The target was trans-2,3-dihydro-3-hydroxyanthranilate isomerase from Actinomycetota, or possibly a single domain of it, with the sequence: MRVDIAWWDLDGTSATIDALRTHLRDGAAGPWAEVPGLRLKFWMADRDRNRWGAVMLWENDRPAELPPNLAAGLIGHPPNHRMSFEIEATVEGRYSHPGLDGLGPALET

The starting binder was an antibody Fv of 227 residues: VH: QVQLQESGPGLVKPSQTLSLTCSFSGFSLSTLEMLVGWIRQPSGKGLEWLAHIFSDDSKAYNPSLKSRLTISKDTSKNQVSLKITSVTAADTAVYFCARSDEDLRAFESWGQGTLVTVSS VL: DIQMTQSTSSLSASVGDRVTITCRASQSLFNFLNWYQQKPGKAVKLLIYWASKLESGVPSRFSGSGSGTDYTLTISSLQQEDFATYFCQQGYSYPLTFGQGTKLEIK

Predicted starting complex, target first:
Amino acid sequence: MRVDIAWWDLDGTSATIDALRTHLRDGAAGPWAEVPGLRLKFWMADRDRNRWGAVMLWENDRPAELPPNLAAGLIGHPPNHRMSFEIEATVEGRYSHPGLDGLGPALET
Amino acid sequence: QVQLQESGPGLVKPSQTLSLTCSFSGFSLSTLEMLVGWIRQPSGKGLEWLAHIFSDDSKAYNPSLKSRLTISKDTSKNQVSLKITSVTAADTAVYFCARSDEDLRAFESWGQGTLVTVSS
Amino acid sequence: DIQMTQSTSSLSASVGDRVTITCRASQSLFNFLNWYQQKPGKAVKLLIYWASKLESGVPSRFSGSGSGTDYTLTISSLQQEDFATYFCQQGYSYPLTFGQGTKLEIK
Repeated sequence: MRVDIAWWDLDGTSATIDALRTHLRDGAAGPWAEVPGLRLKFWMADRDRNRWGAVMLWENDRPAELPPNLAAGLIGHPPNHRMSFEIEATVEGRYSHPGLDGLGPALET
Repeated sequence: QVQLQESGPGLVKPSQTLSLTCSFSGFSLSTLEMLVGWIRQPSGKGLEWLAHIFSDDSKAYNPSLKSRLTISKDTSKNQVSLKITSVTAADTAVYFCARSDEDLRAFESWGQGTLVTVSS
Repeated sequence: DIQMTQSTSSLSASVGDRVTITCRASQSLFNFLNWYQQKPGKAVKLLIYWASKLESGVPSRFSGSGSGTDYTLTISSLQQEDFATYFCQQGYSYPLTFGQGTKLEIK
């Protein structure tokens, strides 16, 4: 299981968090529901630091053929920051999502 | 400054394997968002995308040729290679390599191309 | 596969003319549409990405517009160096596909 993290610093661009949020509301999230092996994707913003980003949780390695990154088009460049990690363990909290508990090589037997 | 250069055999006989190499400078495939692709153009015809290779070694192929294509990289040499098996006259074209990224999928920098002729 | 159609294969124009080249996709591209210039003996050059964003170093006389399935490249005042073949390309869905090209010739 892997996690990919990517974000932009929006300073110096014409993009705004409100515009990017509107784009998601208008259906940009939908194609990601059909991606094989994607367990969870969430989008994130930090208004104080003017940042926009997303996190993707993969069952295995990510597939080569992904939905296009619509935020990169709107902002005009790829994410400033991009990181990838192997997931060592998961635990579900009190308000859990089904099927996310106990994952990763540290907890799986 | 980004530069790409294709090299290939010039002439290949039918049924043989065509091997192409893209040598590049000014960027590295060790950077997560970068990819190199191959595009071809038969004489007087349009452009046809063939394959991409990503920094993590994942690959995408044009499904119309997928069974005949193999793309690979040597990151230490800044090289990407393409093989096309069982060539025919239909594979006669100018072959380009180009840099792109996984987010915008625009081909930002191209080589000048190399002509490959398939002839008996 | 997404088919890209450039209905005009050849276009004649004079220096100073305003030129418009069109590209139609078989389905919506959500602005994942790029424009390229090809001259004999030269590397292919990216002009426009994301339907309307100008690539760095490209003269401002080039502009892109459109949405959905219909896109245009406009040259506002044609220069001698602009006589070339122009291609559109979609980046929305694999396999990536190109239009057949529009050759812009001197009148």

Binder residues carry the prefix H: or L: for the heavy or light chain, and target residues carry none. Numbering is sequential along each chain and follows no antibody scheme. Every structure and every judgement of binding below came from computation rather than experiment.

The site ran from about R62 to S84, taking in a proline-rich loop, a short helix around L70 and G73, a second loop, and a strand bearing R82. In the starting model, CDR-H2 lay against R62, A64 and E65, while CDR-H3 reached L66 and N69 and shared R82 with CDR-H1. The light chain laid aromatic side chains over E65, P68, L70 and G73. Each round was compared with the parent sequence, meaning the best design up to that point.

## Round 1: H:L32G

The H:L32G variant, altered in CDR-H1, paralleled the parent sequence in predicted binding. The leucine had rested against R82, whereas glycine made no lasting contact with the target. That contact therefore seemed to contribute little, and with nothing gained, leucine was kept.

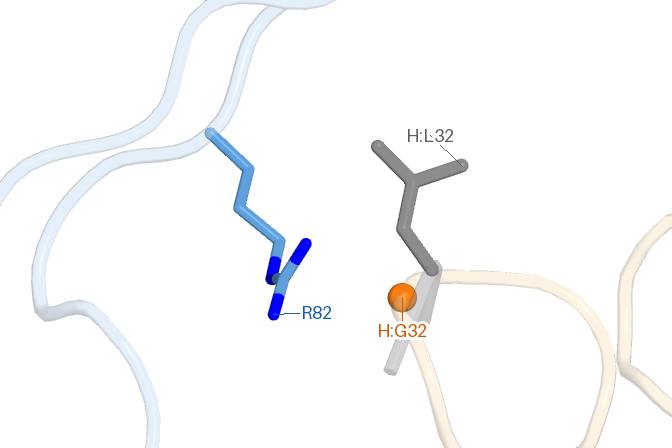
H:L32G beside target R82, with the old side chain in gray, the new residue in orange and the target in blue. Here and below, any dashes link polar atoms that lie close in one sampled model; only those that persist from model to model count as bonds in the text.

## Round 2: L:Y94R

Benchmarked against the parent sequence, the CDR-L3 variant L:Y94R ranked about equally for computed binding. Arginine lay against E65 as tyrosine had, and added a salt bridge to it. The pose also shifted: H:L32 reached R62 and A64, and H:E33 paired with R62, but H:A60 left E65 and H:D103 lost its hydrogen bond to N69. These gains and losses may have cancelled, and the substitution was set aside.

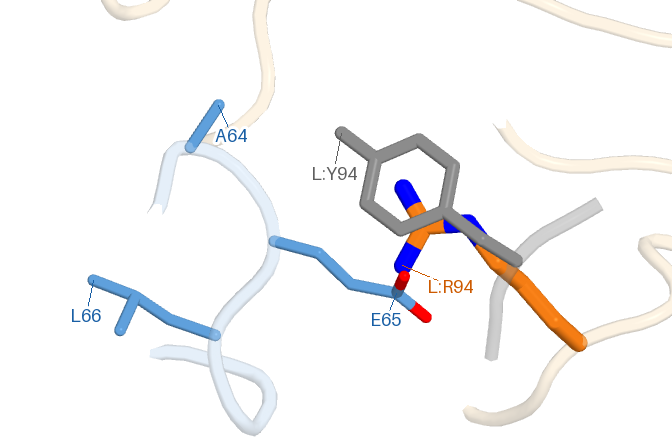
L:Y94R with target residues A64, E65 and L66.

## Round 3: H:D101R

Carrying H:D101R in CDR-H3, the modelled complex appeared as stable as that of the parent sequence. Both side chains only grazed P78, which may explain why reversing the charge was tolerated. New contacts elsewhere, of L:W50 with H77 and L:Y92 with L70, brought no evident advantage, and aspartate stayed.

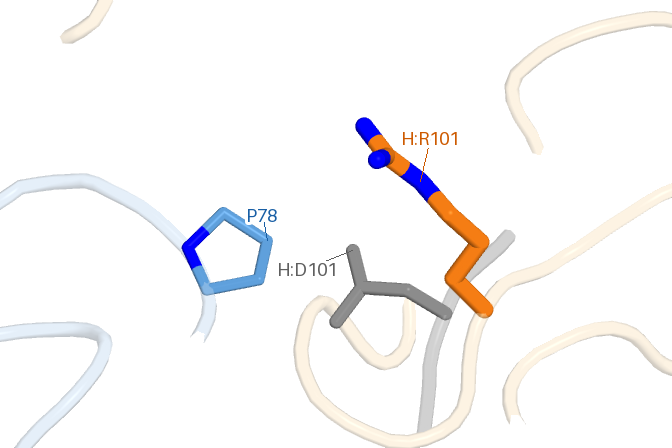
H:D101R near target P78.

## Round 4: L:F30Y

The predicted affinity of the CDR-L1 variant L:F30Y was maintained. Phenylalanine had sat against L70 in the target helix, while the more polar tyrosine only brushed it. Close contact at this spot was apparently dispensable, and the parent sequence was unchanged.

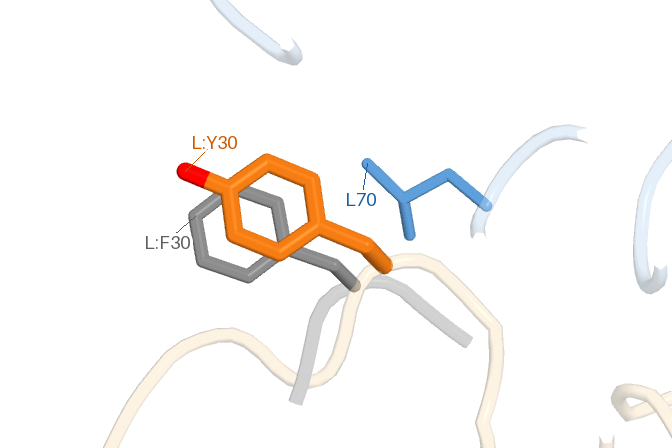
L:F30Y near target L70.

## Round 5: H:R105E

The next substitution was H:R105E in CDR-H3, and relative to the parent sequence, predicted affinity was greatly lowered. Arginine had formed a hydrogen bond to the backbone of L66; with glutamate, the binder could not be placed reliably on the target. Arginine can donate hydrogen bonds to a backbone carbonyl, which a carboxylate cannot, and the added negative charge may also have disturbed an already acidic CDR. Arginine was retained.

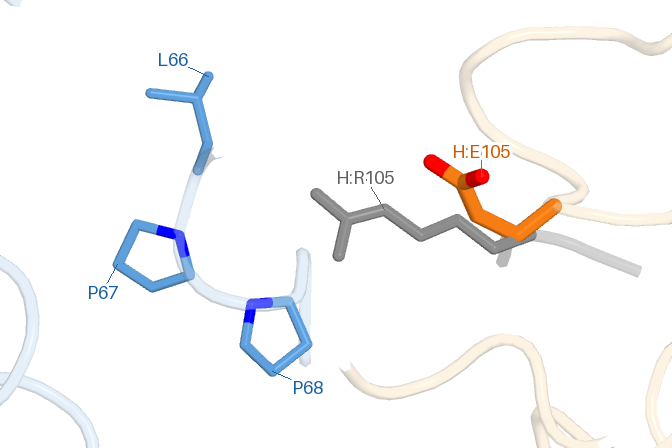
H:R105E with target residues L66, P67 and P68.

## Round 6: L:G91L

With L:G91L in CDR-L3, the binder was predicted to grip the target far worse than the parent sequence did. Glycine had made only glancing contact with P68, yet the variant yielded no dependable binding geometry. Losing so slight a contact would hardly explain this. More plausibly, leucine found no room or altered the conformation of the loop, and it was rejected.

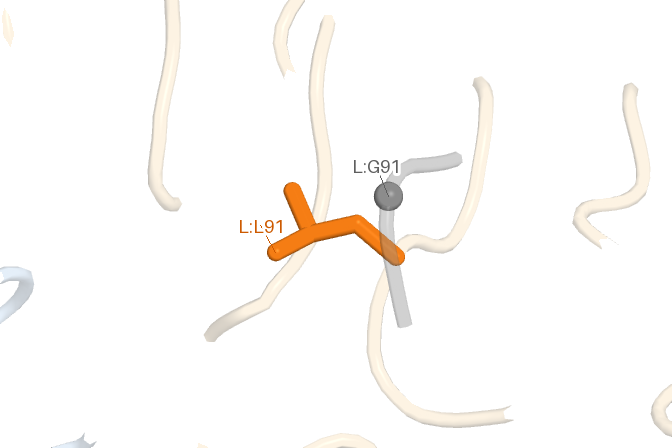
L:G91L, with no target residue close enough to be drawn.

## Round 7: H:S58A

The CDR-H2 variant H:S58A outperformed the parent sequence in predicted binding. Serine and alanine both lay against A64, so the contact partner did not change. Removing the hydroxyl probably gave a better match to the methyl group of A64, since a polar group is costly to bury without a hydrogen-bonding partner. This variant became the parent sequence.

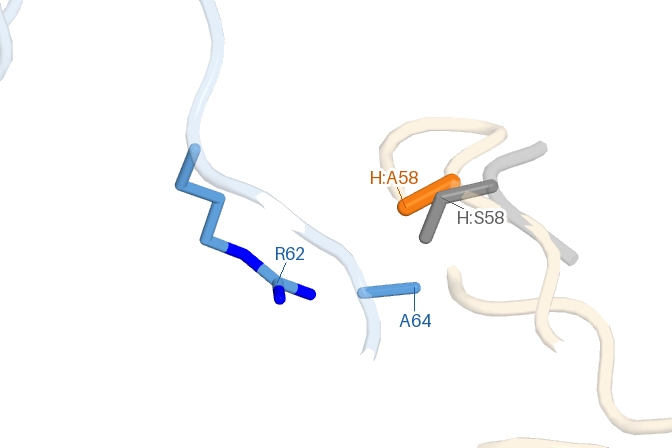
H:S58A with target residues R62 and A64.

## Round 8: H:D56I and L:Y49F

A variant combining H:D56I in CDR-H2 with the framework substitution L:Y49F ranked level with the parent sequence for computed binding. Isoleucine replaced the salt bridge to R62 with simple packing against that residue, and L:F49 lost the faint contact that tyrosine had made with G76. Elsewhere, H:R105 met P68, and L:W50 met H77 while giving up a hydrogen bond to the G73 backbone. Packing may have compensated for the lost polar interactions, although the two substitutions were not separated. Neither was carried forward.

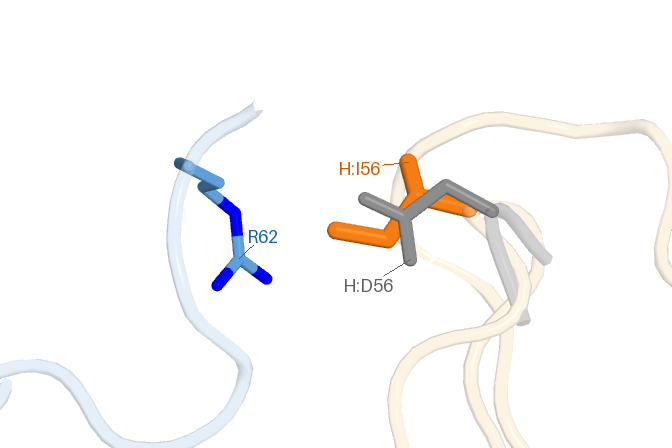
H:D56I beside target R62, with the old binder superimposed on the new pose.

## Round 9: L:N31V

With L:N31V in CDR-L1, the modelled complex appeared more stable than that of the parent sequence. Asparagine had made no persistent contact, whereas valine settled against G73. Glycine leaves the surface of a helix exposed, and a compact nonpolar side chain could plausibly cover it.

More distant changes may also have contributed: H:L32 reached S84, and salt bridges formed from H:D56 to R2 and from H:D101 to R82. Against these, L:F32 lost contact with N69, and L:W50 lost its hydrogen bond to the G73 backbone. L:N31V joined H:S58A in the parent sequence.

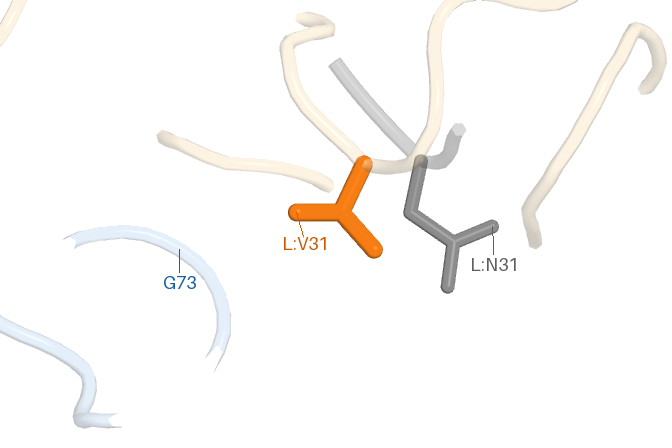
L:N31V beside target G73.

## Round 10: L:F32A

The predicted affinity of the CDR-L1 variant L:F32A decreased. The phenyl ring had spanned P68, L70 and G73, and alanine held on to none of them. H:D101 gained contact with P78, and H:L104 with A72 and H77, but the heavy-chain contacts acquired in the previous round disappeared. This nonpolar patch seemed to need a large side chain to cover it, and phenylalanine was kept.

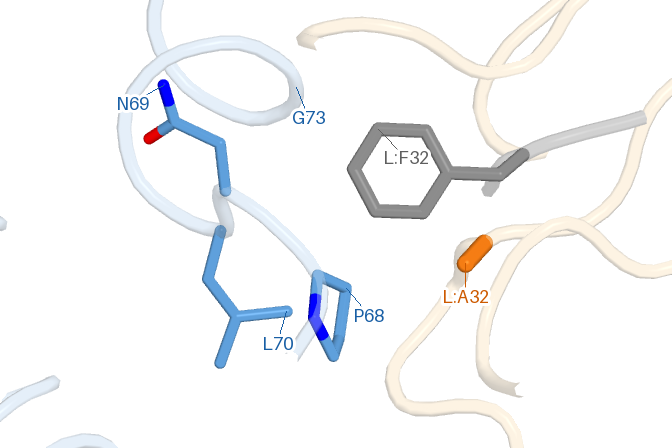
L:F32A with target residues P68, N69, L70 and G73.

## Round 11: H:E33Q

For H:E33Q in CDR-H1, computed affinity was neither raised nor lowered relative to the parent sequence. Glutamine lay along R82 as glutamate had, suggesting that the negative charge mattered little here. The salt bridge between H:D56 and R2 was lost without apparent cost. The substitution was not adopted.

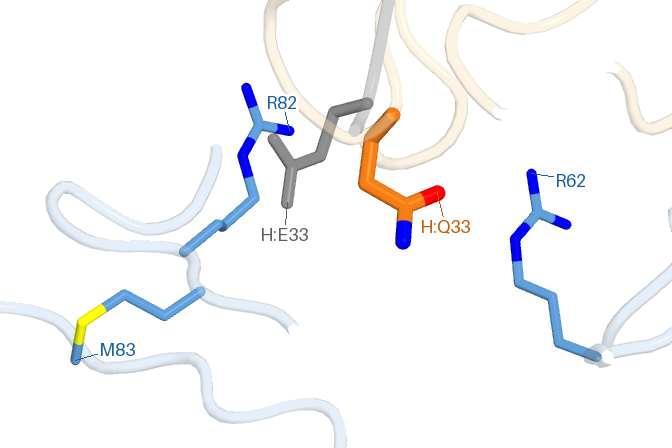
H:E33Q with target residues R62, R82 and M83.

## Round 12: H:L32E and H:F54Y

With H:L32E in CDR-H1 and H:F54Y in CDR-H2, the binder was expected to grip the target about as well as the parent sequence. Glutamate gave up the contacts of leucine with M83 and S84. Tyrosine kept the ring against R62 and A64 and added a hydrogen bond to the A64 backbone, while H:D101 met P78 and H:R105 bonded to the P67 backbone. The substitutions may have offset each other or each mattered little, the latter agreeing with round 1. Neither was kept.

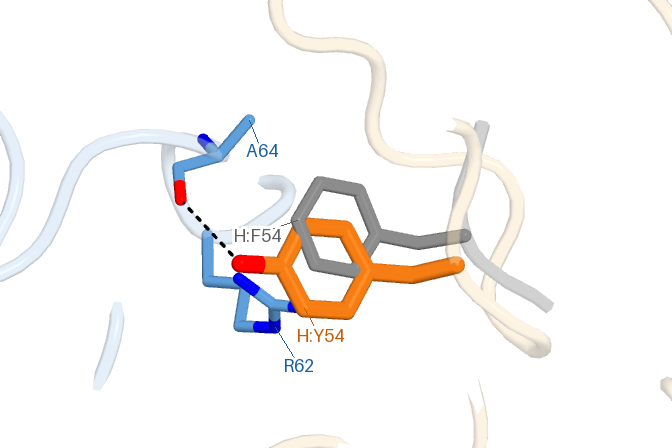
H:F54Y with target residues R62 and A64.

## Round 13: H:E33Y and H:K59Y

The variant bearing H:E33Y in CDR-H1 and H:K59Y in CDR-H2 matched the parent sequence in predicted binding. H:Y33 preserved the contact with R82, extended to R62 and formed a hydrogen bond to D4. H:Y59, like the lysine before it, only skimmed A64. The contacts did not explain why this broader interface brought no benefit, and the parent sequence stood.

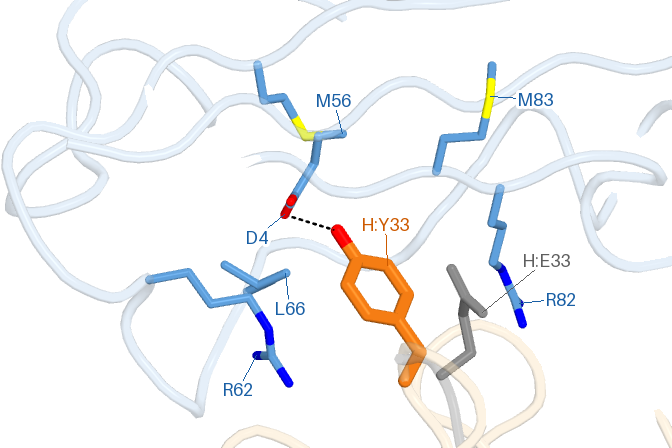
H:E33Y among target residues including D4, R62 and R82.

## Round 14: H:F54H and H:D56N

Set against the parent sequence, the CDR-H2 variant with H:F54H and H:D56N ranked about equally for modelled binding. Histidine kept the contact with A64 but not that with R62. Asparagine exchanged the salt bridges to R2 and R62 for a hydrogen bond to the R62 backbone, and the backbone of H:L32 also bonded to R62. As in round 8, other interactions seemed able to stand in for the charge of H:D56. Both substitutions were dropped.

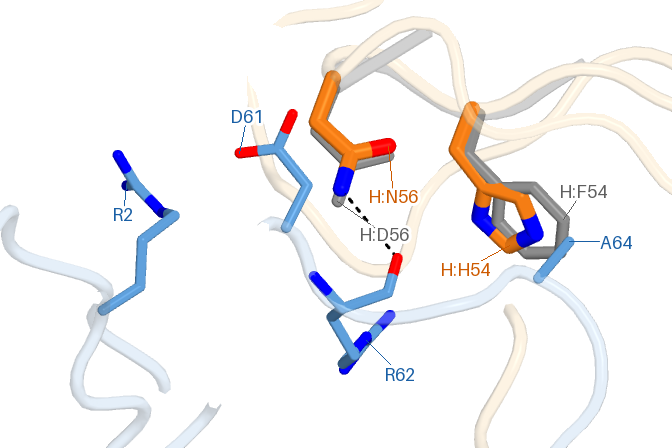
H:D56N and H:F54H with target residues R2, D61, R62 and A64.

## Round 15: H:D101L

Carrying H:D101L in CDR-H3, the complex was computed to be about as stable as that of the parent sequence. Aspartate by now formed a salt bridge with R82, whereas leucine merely brushed P78. H:R105 gained a hydrogen bond to the P67 backbone, and H:D56 lost its pairing with R2. Together with round 3, this suggested that the position needed no particular charge. Aspartate remained.

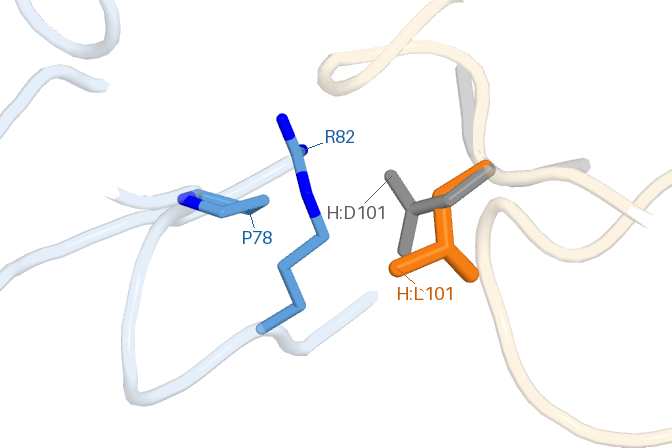
H:D101L with target residues P78 and R82.

## Round 16: H:E33G and H:A58I

For the variant combining H:E33G in CDR-H1 with H:A58I in CDR-H2, predicted affinity increased. Glycine retained only a trace of the contact with R82, while isoleucine kept the contact with A64 and reached R62 as well. The salt bridge from H:D56 to R2 was lost. A larger nonpolar side chain may have covered the target loop better, in keeping with round 7, but glycine may also have relaxed CDR-H1, so neither could be credited alone. Both were carried forward.

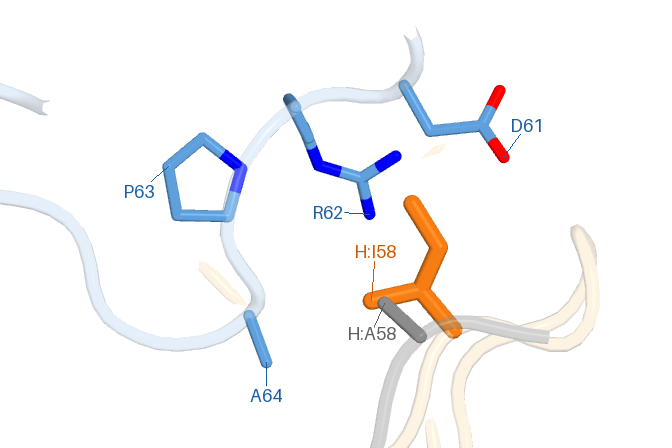
H:A58I with target residues D61, R62, P63 and A64.

## The final design and the preferences of the site

The best design differed from the start by H:E33G, H:S58I and L:N31V, and ranked far above it in predicted binding, with a confidently modelled interface. Its sequence was: VH: QVQLQESGPGLVKPSQTLSLTCSFSGFSLSTLGMLVGWIRQPSGKGLEWLAHIFSDDIKAYNPSLKSRLTISKDTSKNQVSLKITSVTAADTAVYFCARSDEDLRAFESWGQGTLVTVSS VL: DIQMTQSTSSLSASVGDRVTITCRASQSLFVFLNWYQQKPGKAVKLLIYWASKLESGVPSRFSGSGSGTDYTLTISSLQQEDFATYFCQQGYSYPLTFGQGTKLEIK

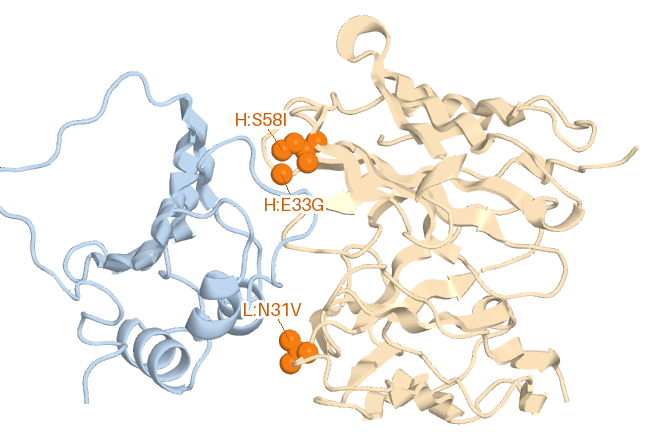
The whole final complex, with the target in pale blue, the binder in pale orange and the side chains that differ from the start as orange spheres.

The predictions favored nonpolar cover on two patches of the target. Over P68, L70 and G73, they preferred the ring of L:F32 to alanine, and valine to asparagine at L:31, although that valine was not among the main contacts of the final model. Beside R62 and A64, they favored an aliphatic residue at H:58, with isoleucine tested only alongside H:G33. They also favored H:R105 as a hydrogen-bond donor to the L66 backbone, and glycine at L:91. H:D103, engaging N69, P79 and R82, and L:W50, lying across the region from A72 to P78, were prominent in the final interface but were never varied.

The changes to avoid, on these predictions, were an acid at H:105, bulk at L:91 and truncation of L:F32. Positions H:32, H:33, H:54, H:56, H:59, H:101, L:30, L:49 and L:94 tolerated the replacements tried, several of them only tested in pairs. Extra salt bridges or hydrogen bonds at such positions did not reliably improve predicted binding, and the better-ranked designs instead placed nonpolar side chains against the small target residues A64 and G73.